# Designing a minibinder for a Leptospira SH3 domain protein

The target, an SH3 type 3 domain protein from Leptospira interrogans: MFVSLSLNCSIKDNVVSYAIVRGDAVNVRSDSNLASKKIRIVKKGELLTLIKRSEHKESIEGFNNYWYKYKSEAGEEGWVYGSFLTLYQNIHPNAELFINKFKSTVSNLFPLVKKIFQ

The starting 91-residue minibinder: LPKKKTGRFIIRDENGNPLKKDYSGLEFDVESLDLGFGPKRSVAILVLRRVDTGKLVEVIYEMLYDDDYEVVETIVTIRPMSEEAFRRSLQ

The site centres on the target's helical residues from N94 to L109, flanked by strand residues such as I20 and Y88 and a loop running from F110 to I116. The binder faces it mainly with its strands.

All structures and binding effects here are computed, and none is measured. Each variant is built on and compared with the working design, the best so far. Replacements are always in the binder.

## 1. What does F9Y do on strand 1?

F9Y is a better predicted binder than the starting design. Binder F9 only grazes target T105, whereas tyrosine hydrogen-bonds to it, so the added hydroxyl probably explains the gain. Binder L33 also gains contact with target L47, and binder V76 with target T105. F9Y enters the working design.

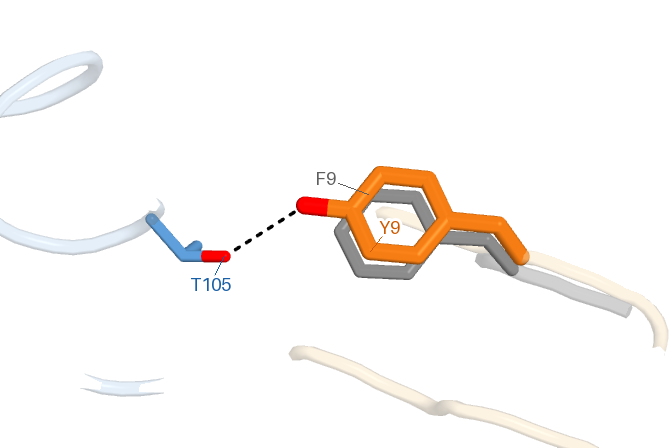
F9Y beside target T105, with the old side chain gray, the new one orange and target residues blue. Throughout, dashed lines are the polar contacts of just the one model drawn; the text goes by what most predictions agree on, which may be fewer bonds.

## 2. What does F37A do on strand 2?

With F37A, the modelled interface deteriorates. The binder's phenylalanine nestles among target Y18, Y88, I91, A95 and F98, while alanine keeps no lasting contact. A methyl group seems too small for this hydrophobic patch.

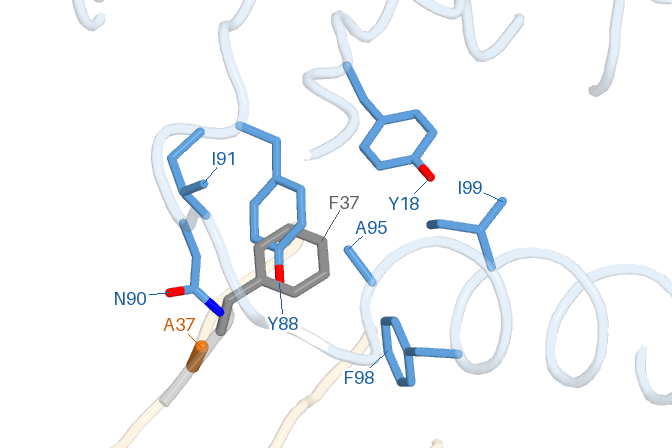
F37A with target Y18, Y88, I91, A95 and F98.

## 3. How do L33I and Y61H fare together?

Predicted affinity falls with L33I and Y61H. Binder I33 keeps target I20 but trades L47 and F102 for I116. Binder H61 retains the tyrosine's partners, target F98, K101, F102 and T105, and adds a hydrogen bond to T105. Binder F28 loses its backbone hydrogen bond to target L112. This pair alone cannot show which replacement is responsible.

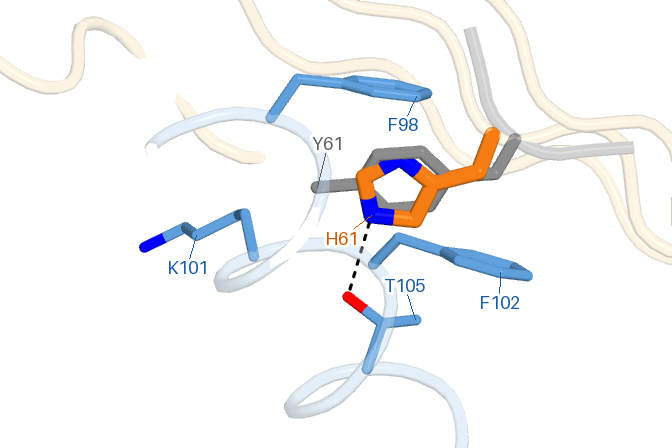
Y61H with target F98, K101, F102 and T105.

## 4. What follows from L35F on strand 2?

L35F is predicted to bind more weakly. Binder L35 rests against target I20 and Y88, and its backbone hydrogen-bonds to Y88. Phenylalanine keeps all this and also reaches target L47, F98, I99 and F102. However, binder L33 loses target L47 and binder V76 loses target T105, so the ring may gain its contacts at the expense of the wider fit.

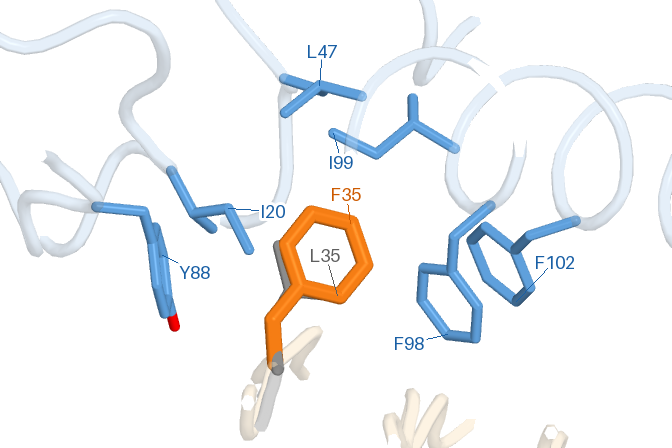
L35F with target I20, L47, Y88, F98, I99 and F102.

## 5. What does V43I do on strand 3?

V43I makes a poorer predicted binder. Valine and isoleucine both merely brush target F98, so the extra carbon adds little. Binder L33 loses target L47, but the contacts offer no clear explanation.

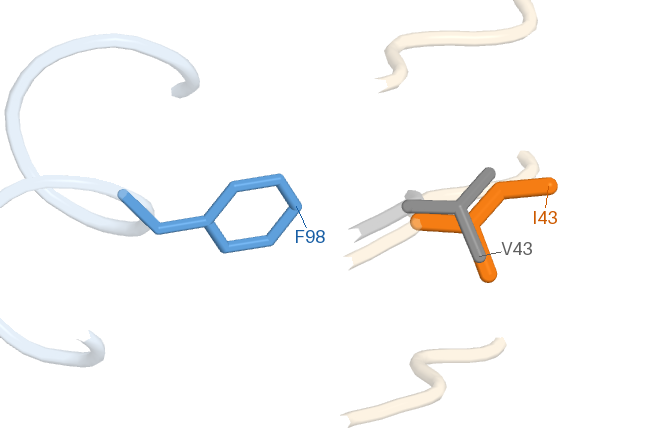
V43I near target F98.

## 6. What happens when L35R accompanies V43I?

With L35R and V43I, predicted affinity falls sharply. The binder settles in a different position, and its R35 loses the leucine's contacts with target I20 and Y88, including the backbone hydrogen bond. Binder L33 and F37 lose partners too, while I43 still just skims target F98. V43I alone costs less, so the likely main cause is a charged arginine on a hydrophobic patch.

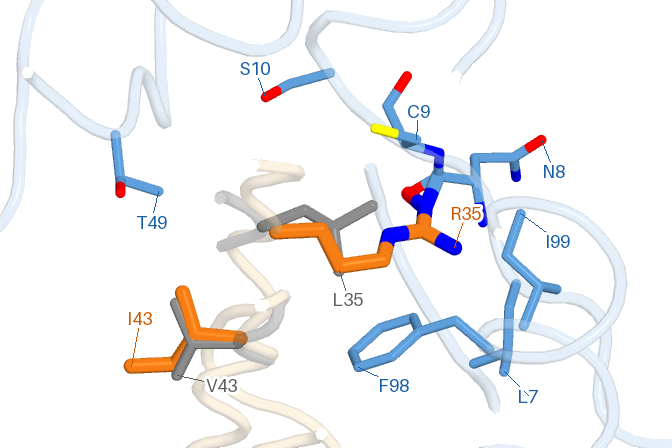
L35R and V43I, with the old binder overlaid on the new pose, near target L7 to S10, T49, F98 and I99.

## 7. How do L35V and S42D fare together?

The modelled interface deteriorates with L35V and S42D. Binder V35 preserves the leucine's contacts with target I20 and Y88. Binder D42 stays against target F98, as serine does, and adds a hydrogen bond to target H92. Valine may fill its space less well, or aspartate's charge may be costly beside an aromatic ring, but the two effects cannot be separated.

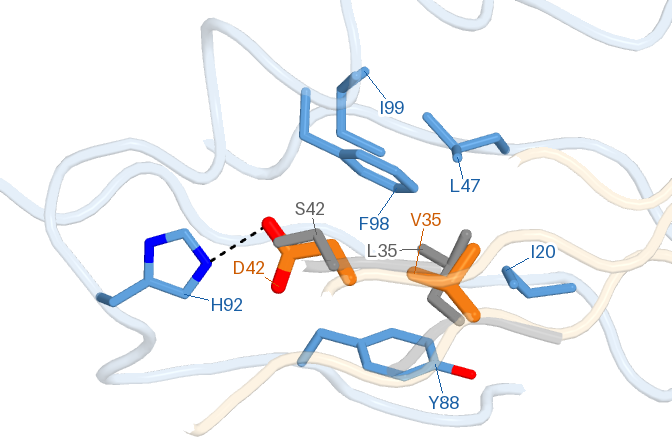
L35V and S42D with target I20, Y88, H92 and F98.

## 8. What does M63E do on strand 4?

M63E is a poorer predicted binder. The binder's methionine lies against target F98 and K101. Glutamate still touches F98 and forms a salt bridge with K101. An exposed salt bridge competes with water and may not repay the loss of methionine's nonpolar surface.

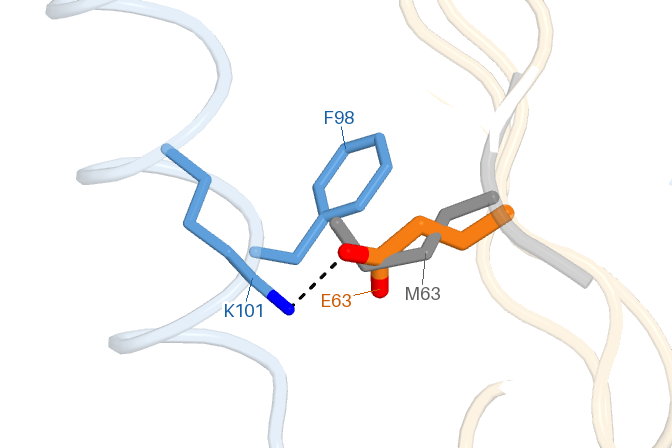
M63E with target F98 and K101.

## 9. What follows from F37Q?

F37Q lowers predicted affinity. The binder's glutamine hydrogen-bonds to target Y88 and touches H92, but gives up the ring's contacts with target Y18, I91, A95 and F98. As with alanine, lost hydrophobic coverage is the probable cause.

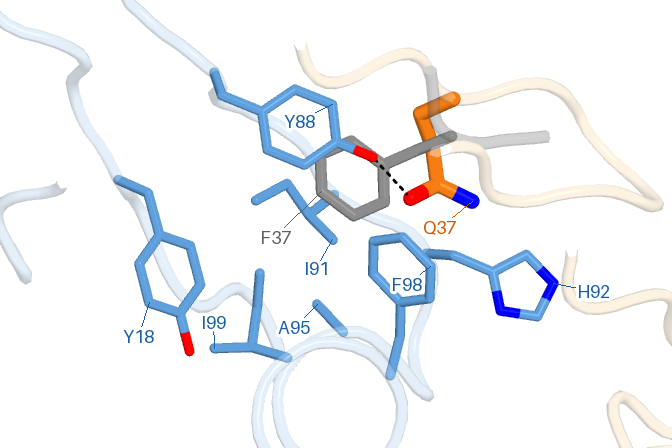
F37Q with target Y18, Y88, I91, H92, A95 and F98.

## 10. What do the loop replacements Y23M and E27M do?

Together, Y23M and E27M are predicted to bind more weakly. Binder M23 meets target F110, as the tyrosine does. Binder E27 lightly touches target L112 and K114, and M27 only L112. Losing an aromatic partner for target F110 or a negative charge near K114 could matter, but neither change is isolated.

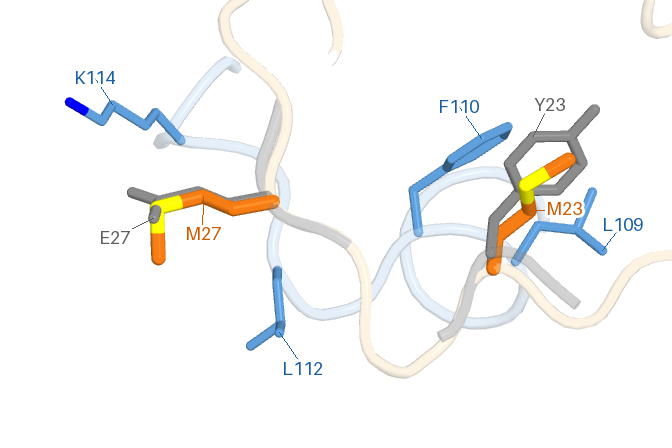
Y23M and E27M with target L109, F110, L112 and K114.

## 11. What does I78V do on strand 5?

The modelled interface deteriorates with I78V. Binder I78 sits against target F110, while the shorter valine only grazes L109 and F110. Binder F28 also loses its backbone hydrogen bond to target L112, and binder L33 loses target L47. In this setting, the shorter side chain may loosen the fit along the target's loop.

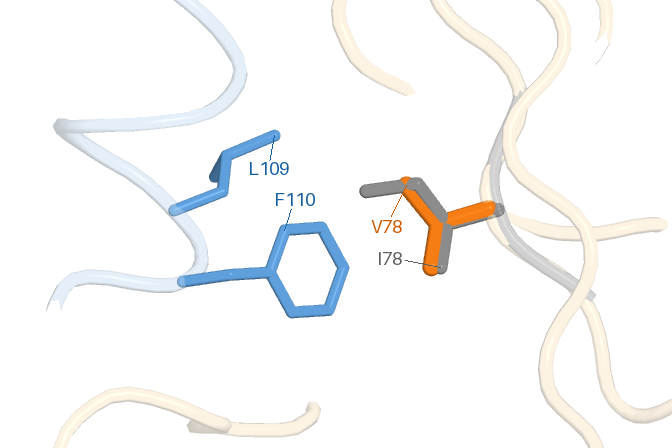
I78V with target L109 and F110.

## 12. What follows from F28Y on strand 2?

Predicted affinity falls with F28Y. Binder F28 contacts target F110 and V113 and forms backbone hydrogen bonds with target L112 and K114. Tyrosine keeps only F110 and the K114 bond. Its hydroxyl finds no hydrogen-bond partner on the target and may disturb the pairing of the backbones.

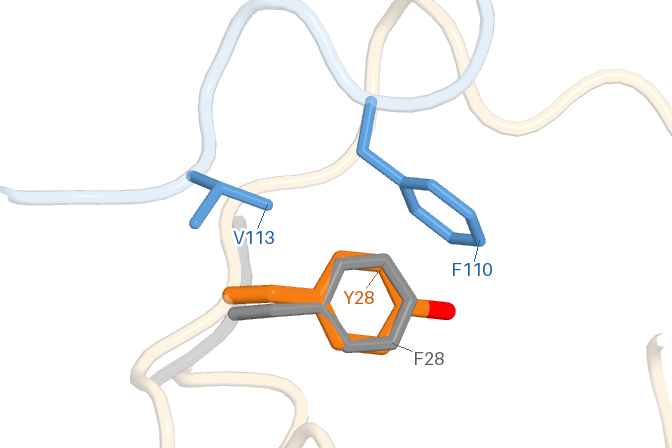
F28Y with target F110 and V113.

## 13. How does L35M fare?

L35M gives a poorer predicted binder. The binder's methionine keeps target I20 and Y88, including the backbone hydrogen bond, and adds I99. Binder L33 meanwhile exchanges target L47 for G45. As with phenylalanine, a longer reach may unsettle the neighbouring packing.

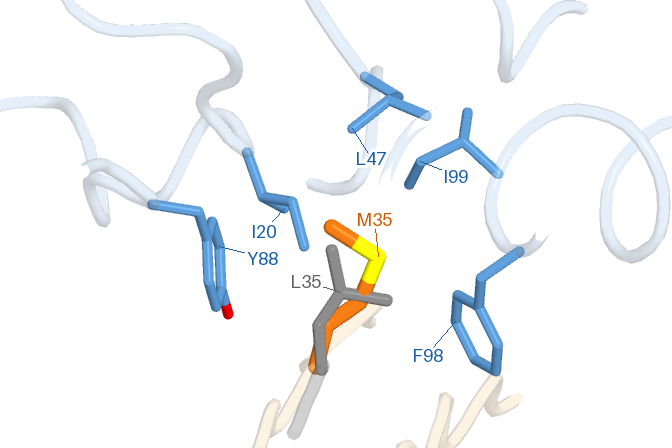
L35M with target I20, L47, Y88, F98 and I99.

## 14. What does L33I do alone?

L33I is predicted to bind more weakly. The binder's isoleucine keeps target I20 and F102 but swaps L47 for I116. Binder F28 again loses its backbone hydrogen bond to target L112, suggesting that branching nearer the backbone alters how strand 2 lies. This could account for variant 3, leaving the effect of Y61H unknown.

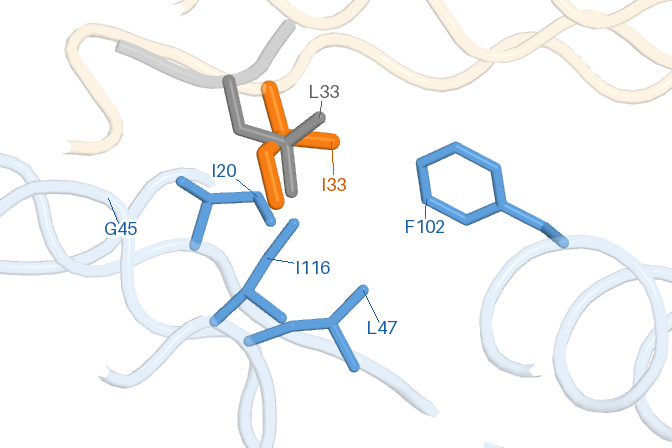
L33I with target I20, G45, L47, F102 and I116.

## 15. How does L35G fare?

With L35G, the modelled interface deteriorates severely. Glycine holds none of the leucine's contacts with target I20 and Y88. The binder moves, its F37 loses target Y88 and I91, and its L46 loses target I116. Together with variant 6, this suggests that a hydrophobic side chain at binder position 35 anchors the whole arrangement.

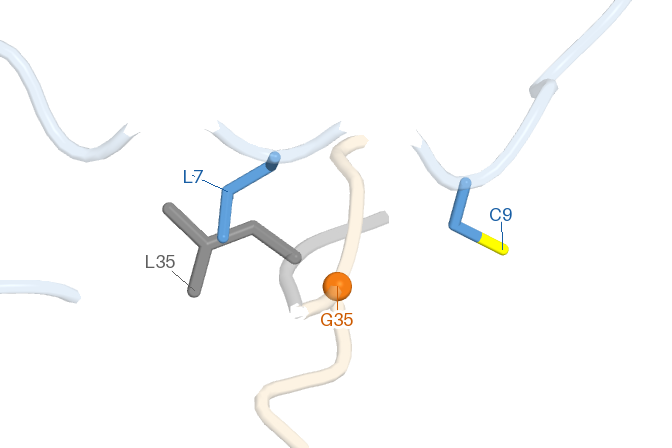
L35G, with the old binder overlaid on the new pose, near target L7 and C9.

## 16. How do S42N and I78V fare together?

S42N with I78V is predicted to bind more tightly. Binder N42 keeps the serine's contact with target F98 and adds a hydrogen bond to target N94. Binder V78 again only brushes target L109 and F110, though this time binder F28 retains its bond to target L112.

Because I78V alone is unfavourable, the gain probably comes from asparagine, whose neutral amide suits this polar spot beside F98. S42N is not tested alone, however. Both replacements join the working design.

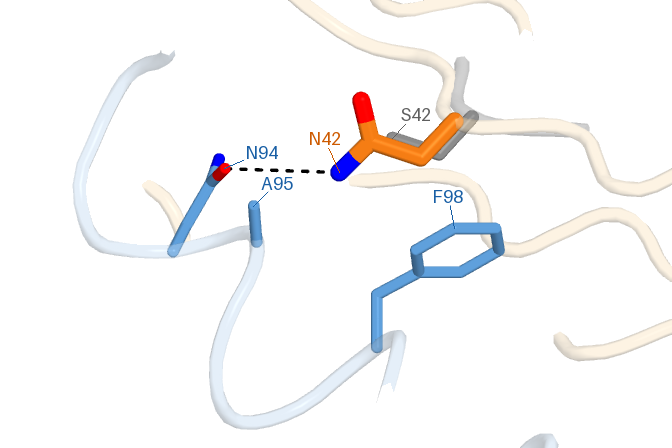
S42N with target N94, A95 and F98.

## 17. What does Y23P do in the loop?

Y23P lowers predicted affinity. Proline still meets target F110, but it offers less surface than tyrosine and constrains the backbone. Binder N42 also loses its hydrogen bond to target N94, which may contribute.

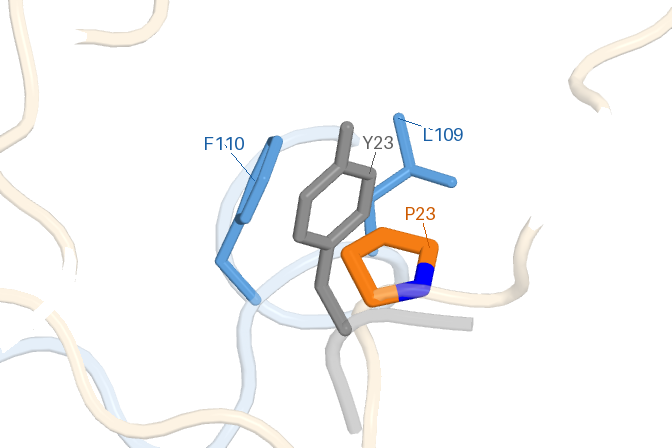
Y23P with target L109 and F110.

## 18. What does R12Q do on strand 1?

R12Q leaves predicted affinity essentially unchanged. Neither arginine nor glutamine makes lasting contact with the target, which probably explains the tolerance. A salt bridge between binder E27 and target K114 disappears at no evident cost. R12Q is not kept.

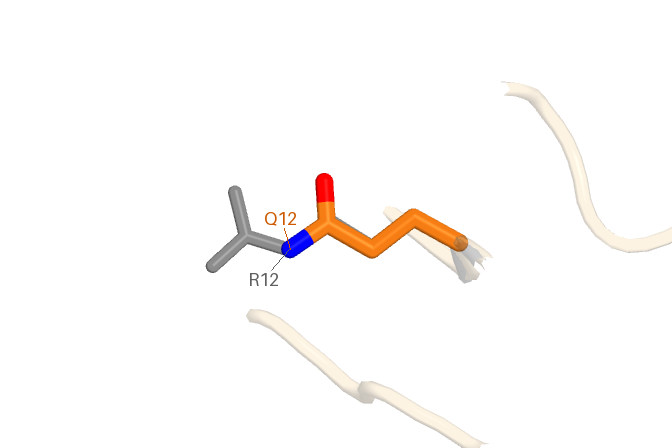
R12Q, with no target residue close enough to be drawn.

## The resulting design

Variant 16 is the best overall, carrying F9Y, S42N and I78V. It is a much better predicted binder than the starting design, and its interface is modelled with confidence.

Its sequence: LPKKKTGRYIIRDENGNPLKKDYSGLEFDVESLDLGFGPKRNVAILVLRRVDTGKLVEVIYEMLYDDDYEVVETIVTVRPMSEEAFRRSLQ

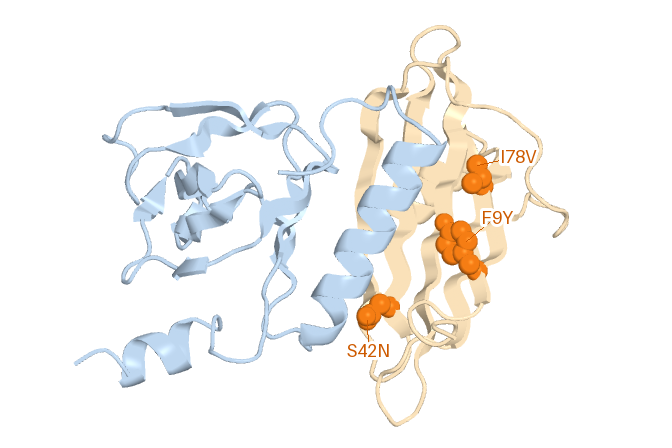
The final complex, with the target pale blue, the binder pale orange and side chains that differ from the start as orange spheres.

## What this target wants from a binder

The predictions favour a hydrophobic strand 2 with closely matched shapes. Binder L35 anchors it against target I20 and Y88, binder L33 fits target I20, L47 and F102, and binder F37 covers the patch around target Y88 and F98. Binder F28 meets target F110 and V113 while its backbone pairs with target L112 and K114. Binder Y23 near target F110, and binder Y61 and M63 over target F98 and K101, add aromatic and nonpolar surface.

Around this core, the models favour neutral hydrogen-bonding groups: binder Y9 for target T105 and, less certainly, binder N42 for target N94.

They disfavour arginine or glycine at binder position 35 most strongly, and also longer side chains there, isoleucine at 33, tyrosine at 28, small or polar residues at 37 and glutamate at 63. Extra contacts alone do not ensure tighter predicted binding, especially when they displace existing hydrophobic packing.